# Substitutions in a minibinder against a DUF4440 protein

A tryptophan on a β-strand marks the binding site of this DUF4440 domain-containing protein from Pseudomonadota. The site spreads across other strands and along a helix, mixing nonpolar side chains with polar groups.

Target sequence: METEVRTLFERYERLFRQALAGEADMDEVASLYASDVIAASPAGVMSGKNDQQLRNVMAQGYAHYRDIGTRRMRIRDIRVAPIDGLHCMASVAWTATYARDDLAETAIDFEVHYLVQVRDGEARVFGWVSGDEQALLKRHGVV

Starting binder: SLFDFLKTLSQSELLELLDDLQDFIDEHPDDPEITEKVKEIKQETKYFVMFFGGDGKNDLMAV

Predicted starting complex, target first:
Amino acid sequence: METEVRTLFERYERLFRQALAGEADMDEVASLYASDVIAASPAGVMSGKNDQQLRNVMAQGYAHYRDIGTRRMRIRDIRVAPIDGLHCMASVAWTATYARDDLAETAIDFEVHYLVQVRDGEARVFGWVSGDEQALLKRHGVV
Amino acid sequence: SLFDFLKTLSQSELLELLDDLQDFIDEHPDDPEITEKVKEIKQETKYFVMFFGGDGKNDLMAV
């Protein structure tokens, strides 16, 4: 379980790096997720499907990250809490680095809690809980 | 594009937009040609909030 989950987030980090370089394979990005997902944040709880429209939205999101000056998205730590034989919560500590003409290099630390299912040696994210990222970006002057 | 427009909205504006789009769908139950287009817009807006949802302007962080 833990090995498959760590491999999943290593793939996530690599795909993010590729996307920041304009080289994302959106099918490989979609493979990080289950067919159905649930997202929760201070904005509420929403559900969706891992479909072509989601891939299109994520591709535009990566373009936006490039436009705002995102340079790196690195994992600092992964803590895996088993729930049962197939499921866990992965608490992933991220550092995002931003730099652009009007912004000196700025690093922002944040954490996302992912729900992960492991089946037949393959891990996929099926949900997550995130914080108020925009308040964080405003506080650090990125936005 | 719709994404470019959604980037300009605050989180509260995005949530109001989702409600308004659902209200429109509910008010036109007998017009699937119009409501299907509106459902597509609602779904893109929902995905935007799920992955990039945020308050203020232009900058969102996703999973």

The binder has three helices and a C-terminal tail. Its third helix lies against target residues 46 to 65, while its first helix meets the stretch from target Val57 to His64. All structures and binding effects here are computed, and none has been tested by experiment. Each step modifies the current lead, the best design up to that point.

## Lys7Tyr and Phe51Pro

Lys7Tyr with Phe51Pro sends computed binding sharply down, and the starting design remains the lead. Binder Lys7 rests on target His64, and binder Phe51 sits among target Tyr33, Leu54, Met58 and Trp128. The variant cannot be placed reliably. Proline probably distorts the third helix while removing a large nonpolar side chain, although the tyrosine may contribute.

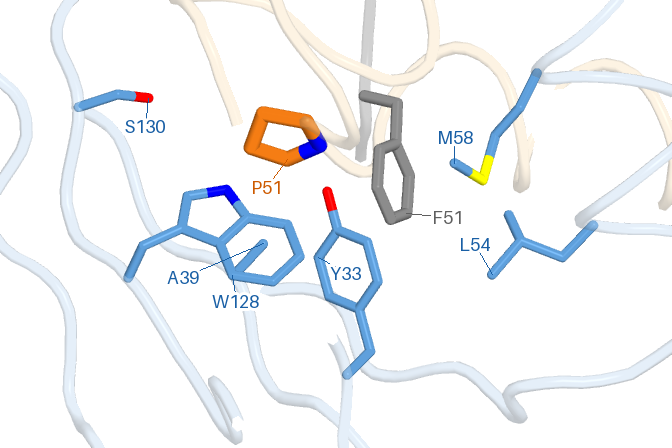
Phe51Pro near target Tyr33, Leu54, Met58 and Trp128, with the old side chain gray, the new one orange and target residues blue. Throughout, dashed lines are the polar contacts of just the one model drawn; the text goes by what most predictions agree on, which may be fewer bonds.

## Asp55Asn, Asp59Ile and Met61Leu

Asp55Asn, Asp59Ile and Met61Leu leave the ranking essentially unchanged and are not kept. Binder positions 55 and 61 lose backbone hydrogen bonds to target Gln134 and Glu133, respectively, while position 59 moves from target Ile68 to Leu137. Either these tail bonds matter little or the new packing offsets them.

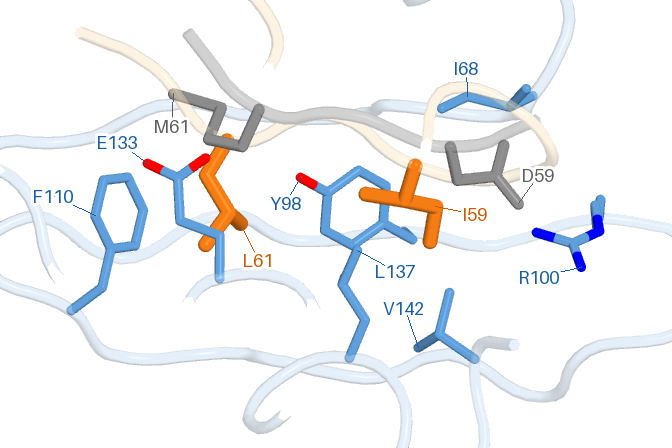
Met61Leu and Asp59Ile with target Ile68, Phe110, Glu133 and Leu137.

## Asp55Pro and Leu60Arg

Asp55Pro and Leu60Arg are neutral in the calculation, so the lead stands. The proline gives up the backbone hydrogen bond to target Gln134, again at no evident cost. The arginine, like the leucine before it, only grazes the target around Glu133.

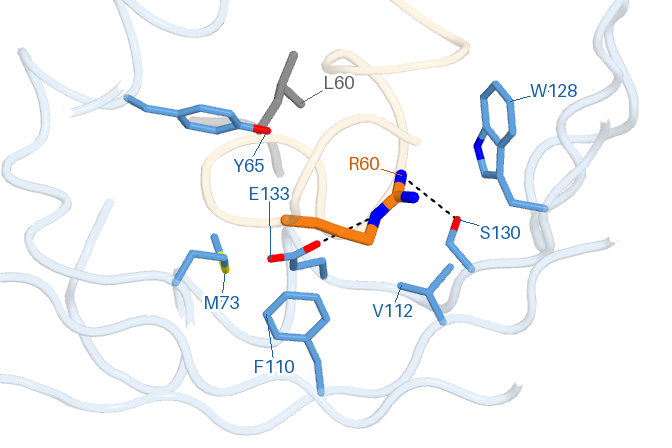
Leu60Arg near target Ser130 and Glu133, with the old binder overlaid on the new pose.

## Lys46Tyr, Phe52Ser, Gly54Asn and Asp55Tyr

Lys46Tyr, Phe52Ser, Gly54Asn and Asp55Tyr bring a large predicted loss and are dropped. In the lead, binder Lys46 lies on target Met46, binder Phe52 covers target Val57, Gly61 and Tyr65, and binder Asp55 meets target Gln134. The variant has no dependable binding arrangement. Small, polar serine could leave the Tyr65 patch uncovered, but its effect is not separable from the others.

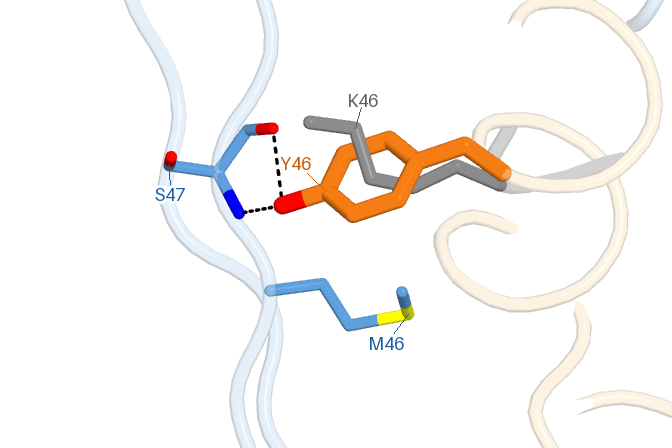
Lys46Tyr beside target Met46 and Ser47.

## Lys7Val and Ala62Pro

Lys7Val with Ala62Pro is expected to enhance affinity, and both enter the lead. Valine preserves the contact with target His64. Where alanine only skimmed target Tyr65, proline settles against Phe16. Binder Leu15 and Asp59 also gain contacts with target Ala43 and Tyr98, respectively, while binder Leu18 leaves target Met46. Proline may stiffen the tail and suit the aromatic surface, though neither substitution is tested alone.

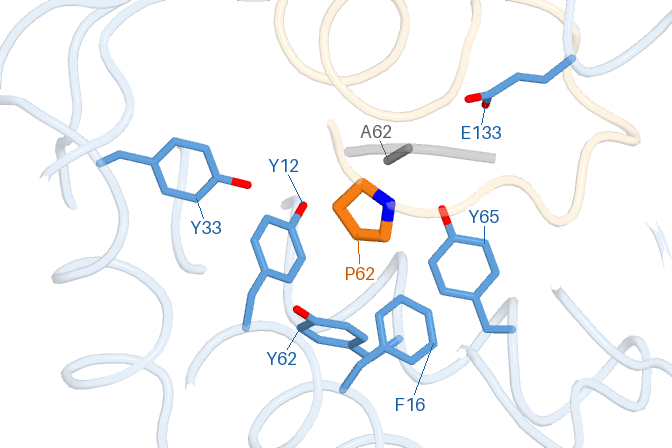
Ala62Pro with target Tyr12, Phe16 and Tyr65.

## Leu15Tyr and Phe51Ile

With Leu15Tyr and Phe51Ile, computed binding holds level, and neither is retained. The tyrosine reaches target Met46 as well as Ala43. The isoleucine stays on target Leu54 but trades Tyr33 and Trp128 for Val57 and Met58. Binder Phe3 and Glu44 lose target Val57, so gains and losses may cancel.

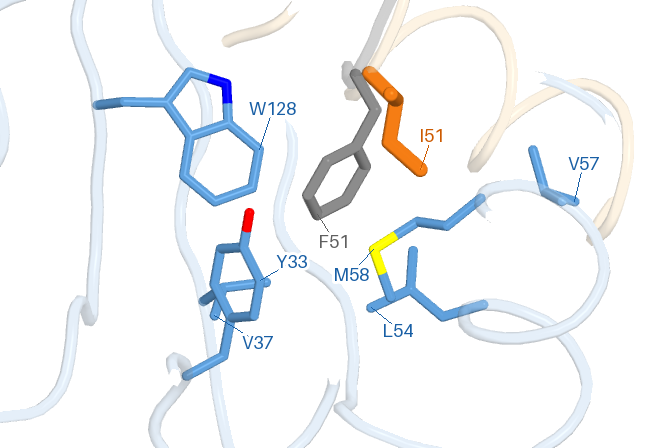
Phe51Ile among target Tyr33, Leu54, Val57, Met58 and Trp128.

## Phe51Leu, Phe52Tyr and Met61Leu

Phe51Leu, Phe52Tyr and Met61Leu together rank higher, and this design becomes the current lead. Binder Leu51 fits against target Leu54, Val57 and Met58, giving up the phenylalanine's contacts with Tyr33 and Trp128. Binder Tyr52 releases target Val57 and Met58 but keeps Gly61 and Tyr65, and binder position 61 moves from target Phe110 to Glu133. Leucine plausibly suits this aliphatic patch, yet isoleucine reached the same residues without a predicted gain, so contacts alone do not explain the result.

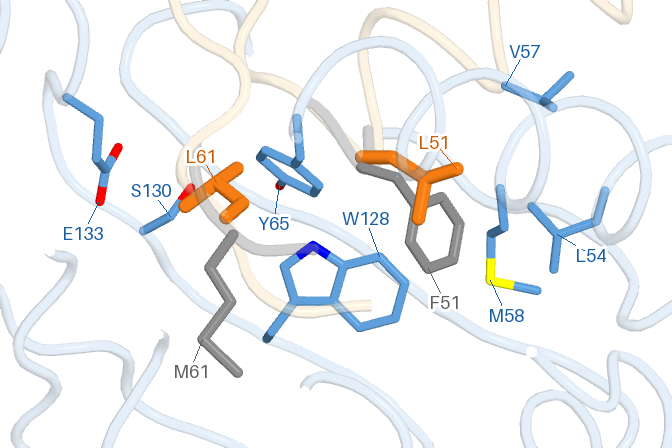
Phe51Leu and Met61Leu with target Leu54, Val57, Met58 and Glu133.

## Tyr47Asp and Asn58Gly

Tyr47Asp and Asn58Gly are strongly disfavored by the calculation and are discarded. Binder Tyr47 spans target Gly48, Asp51, Gln53, Leu54 and Val57, hydrogen bonding to Asp51 and the Lys49 backbone. Aspartate retains only the Leu54 packing and puts a negative charge beside target Asp51. Lost packing and repulsion probably outweigh the new backbone hydrogen bond from binder Gly58 to target His64.

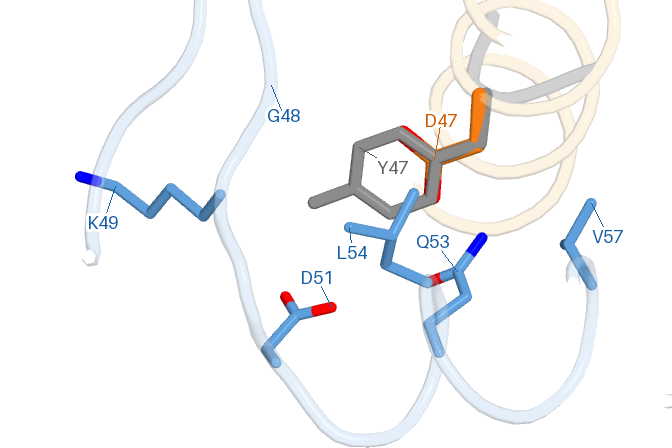
Tyr47Asp with target Lys49, Asp51 and Leu54.

## Leu61Arg and Pro62Glu

Leu61Arg and Pro62Glu make no clear difference to predicted affinity, and the lead is unchanged. The pose shifts, and neither charged side chain finds a stable partner. Packing against target Glu133, Phe16 and Phe110 disappears, as does the backbone hydrogen bond from binder Val63 to target Tyr12. The contacts do not explain this tolerance, which cautions against crediting Pro62 alone for the earlier gain.

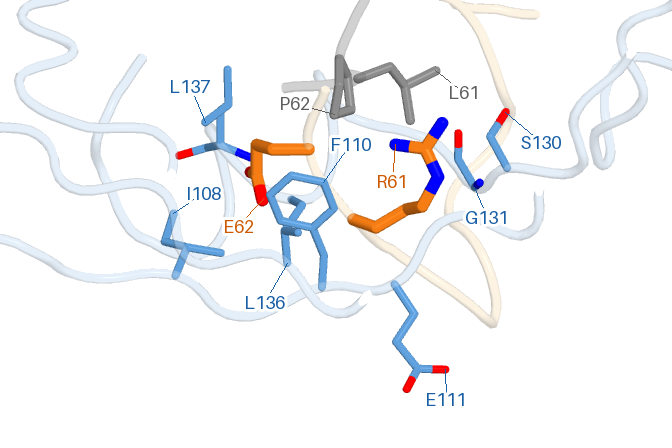
Pro62Glu and Leu61Arg near target Ile108, Phe110 and Leu137, with the old binder overlaid on the new pose.

## Phe3Gln, Met50Asn and Val63Leu

Phe3Gln, Met50Asn and Val63Leu rank far lower and are set aside. In the lead, binder Phe3 covers target Val57, Gln60, Gly61 and His64, and binder Met50 lies across target Ala39 and residues 46 to 48. The backbone of binder Val63 bonds to target Tyr12 and Tyr33. No convincing complex emerges for the variant, possibly because polar amides replace nonpolar anchors.

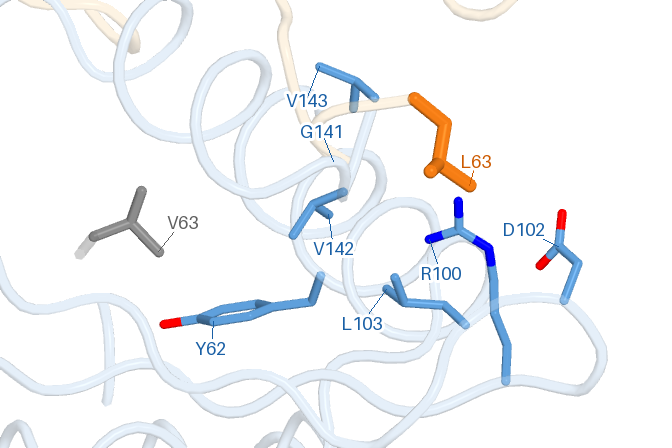
Val63Leu near target Arg100, Leu103 and Val142, with the variant overlaid on the earlier design's pose.

## Phe3Leu, Glu44Asp, Phe48Trp and Leu51Ile

Phe3Leu, Glu44Asp, Phe48Trp and Leu51Ile are expected to reduce affinity greatly, so the lead stays. Binder Leu3 holds only target Gln60, losing Val57, Gly61 and His64. Binder position 44 exchanges packing on target Val57 for a hydrogen bond to Gln53. The tryptophan makes only glancing contact, and the isoleucine keeps the leucine's partners. The missing ring at position 3 is a plausible cause, though not an isolated one.

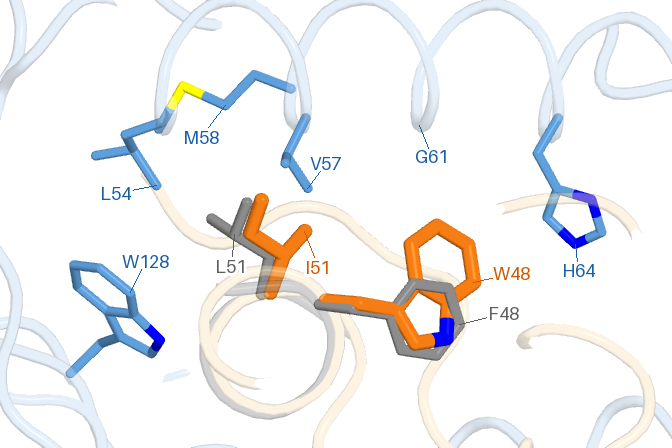
Leu51Ile and Phe48Trp with target Leu54, Val57, Met58 and His64.

## Phe3His, Gln43His, Lys57His and Leu60Asp

After Phe3His, Gln43His, Lys57His and Leu60Asp, computed binding goes steeply down, and none is kept. Binder His3 retains target Gln60 and His64 but loses Val57 and Gly61, suggesting that a smaller, polar ring covers this helix poorly. Binder His43 loosens from target Gln53, and binder His57 merely brushes target Leu136. The aspartate loses the leucine's packing against target Tyr98, which may add to the cost.

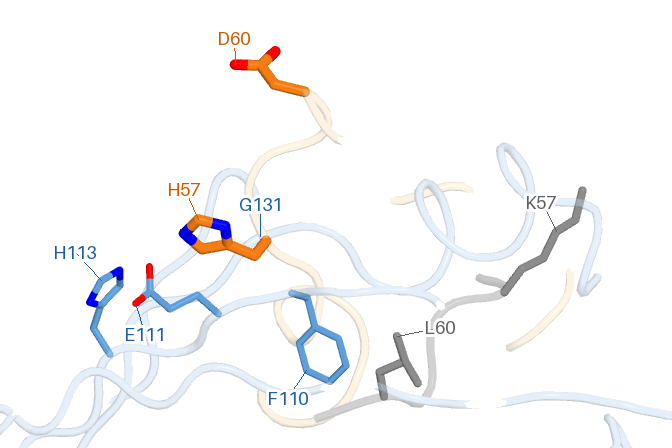
Leu60Asp and Lys57His near target Phe110, Glu111 and His113, with the old binder overlaid on the new pose.

## Phe3Met and Tyr52Arg

Phe3Met with Tyr52Arg produces a large predicted loss and is not carried forward. Methionine keeps only target Gln60. Arginine leaves target Gly61 and Tyr65 for a faint contact with Glu133, and binder Pro62 loses target Phe16 and Phe110. Both original rings lie over target Gly61, whose lack of a side chain probably leaves room for flat aromatic groups.

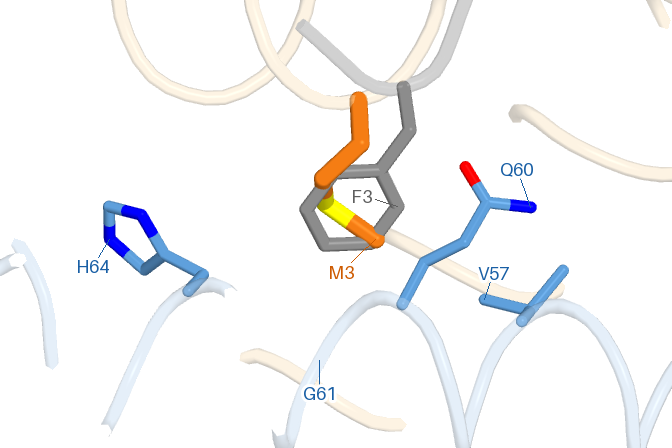
Phe3Met with target Val57, Gln60, Gly61 and His64.

## Glu44Asp, Asp55Ser, Lys57Asp and Asp59Ile

Glu44Asp, Asp55Ser, Lys57Asp and Asp59Ile are favored by the calculation, and all join the lead. The shorter binder Asp44 leaves target Val57 to pack against and hydrogen bond with Gln53. The tail positions, previously without stable contacts, add little: the serine grazes target Gln134, the isoleucine grazes target Ile68 and Ile108, and binder Asp57 stays free. The Gln53 bond may help, but it also appeared in the much poorer Phe3Leu variant, so the credit belongs to the group.

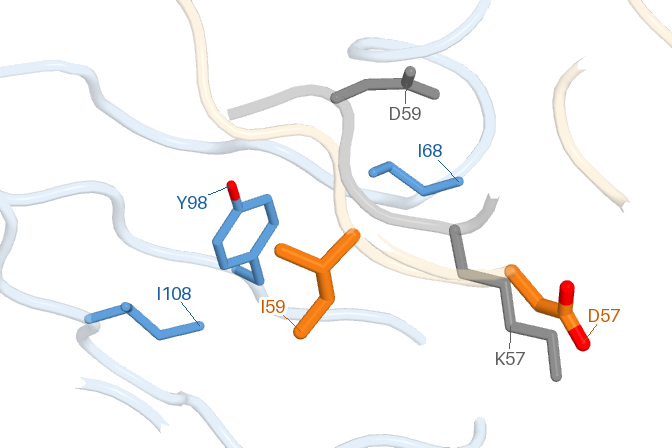
Asp59Ile and Lys57Asp near target Ile68, Tyr98 and Ile108, with the old binder overlaid on the new pose.

## Phe3Thr, Tyr47Arg and Ile59Leu

Phe3Thr, Tyr47Arg and Ile59Leu rank far below the current lead, which stands. Threonine hydrogen bonds to target Gln60 but loses the ring's other partners. Arginine forms a salt bridge with target Asp51 yet gives up Gly48 and the Lys49 backbone, and binder residues 40, 43 and 44 lose interactions with target Gln53. The leucine packs more extensively, reaching target Ile68, Tyr98, Leu137, Val142 and Val143. Charge pairing and extra tail packing apparently cannot make up for losing both rings.

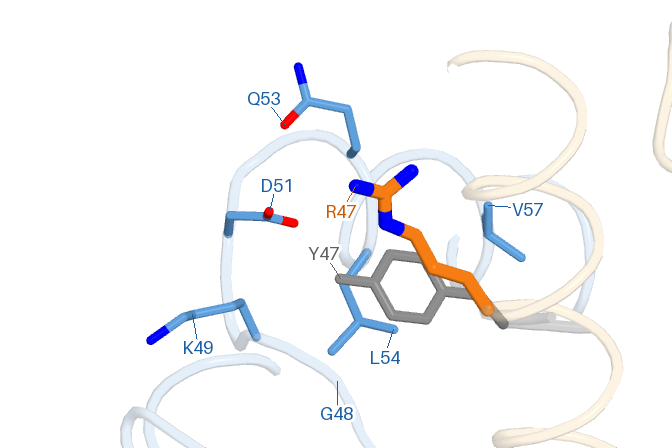
Tyr47Arg with target Lys49, Asp51 and Gln53.

## Tyr52Phe and Leu60Met

Tyr52Phe and Leu60Met leave computed binding about where it was and are not adopted. Phenylalanine covers target Gly61 and Tyr65 as tyrosine does, suggesting that the hydroxyl is dispensable. Methionine keeps the backbone hydrogen bond to target Tyr98 and adds packing on His64 and Tyr65, while binder Phe3 loses target Val57.

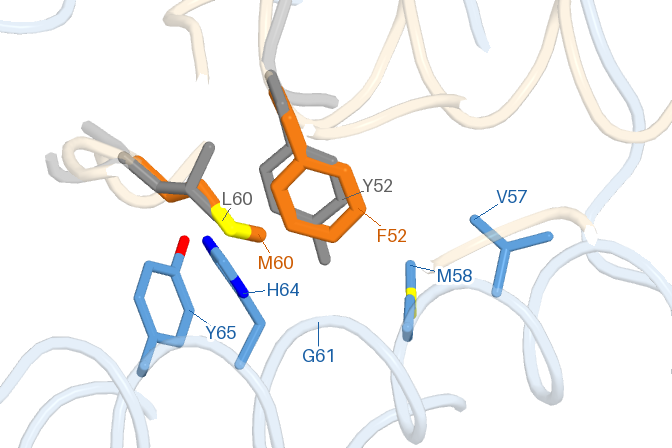
Leu60Met and Tyr52Phe with target Gly61, His64 and Tyr65.

## Val7Gly and Lys46Tyr

Val7Gly and Lys46Tyr are heavily disfavored by the calculation and are dropped. Glycine loses target His64, whereas tyrosine preserves the lysine's contact with target Met46 and its bond to the Ser47 backbone. Binder Phe3 also loses target Val57, and binder Met50 loses target Ala39 and Trp128. Glycine may destabilize the first helix, but both variants containing Lys46Tyr fare badly, so either substitution could be responsible.

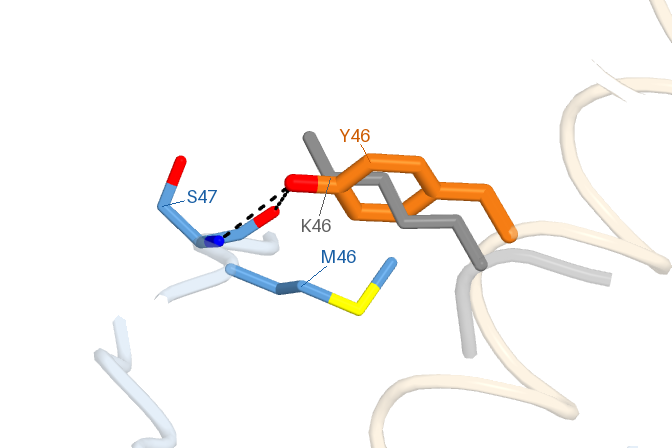
Lys46Tyr with target Met46 and Ser47.

## The resulting design

The best design overall carries Lys7Val, Glu44Asp, Phe51Leu, Phe52Tyr, Asp55Ser, Lys57Asp, Asp59Ile, Met61Leu and Ala62Pro. It ranks far above the start in predicted binding, and its interface is modelled with confidence.

Final binder: SLFDFLVTLSQSELLELLDDLQDFIDEHPDDPEITEKVKEIKQDTKYFVMLYGGSGDNILLPV

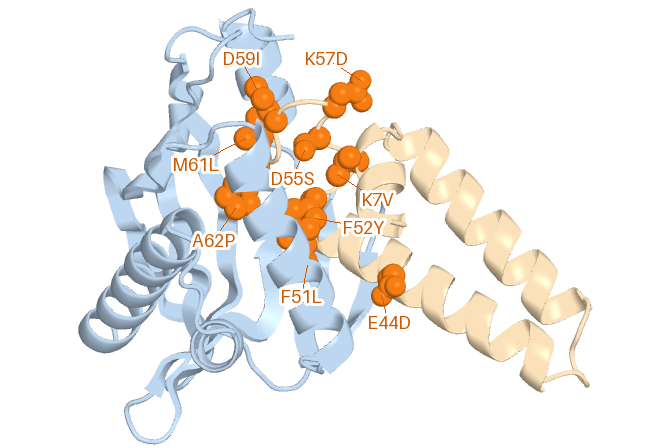
The final complex, with the target pale blue, the binder pale orange and side chains that differ from the start as orange spheres.

## What this target wants from a binder

The predictions favor aromatic anchors around a nonpolar core, although every step combines substitutions, so individual roles are inferred. Binder position 3 appears to need phenylalanine across the target helix from Val57 to His64, since every variant replacing it ranks far lower. Binder position 47 favors tyrosine, which combines broad packing with hydrogen bonds to target Asp51 and the Lys49 backbone. Binder position 52 accepts phenylalanine or tyrosine over target Gly61 and Tyr65.

Between these anchors, the favored designs keep binder Met50 on the target strands and a nonpolar residue at position 51, with leucine in the best design. A short aspartate at binder position 44 can engage target Gln53, and valine at position 7 maintains contact with target His64. The tail is more permissive: binder Pro62 ends up against target Phe16, Met73 and Phe110, but tail contacts often change without moving the ranking.

The calculations argue against small, polar or charged replacements for the anchors, even when a salt bridge results. They also suggest avoiding proline at binder position 51, glycine at 7 and tyrosine at 46.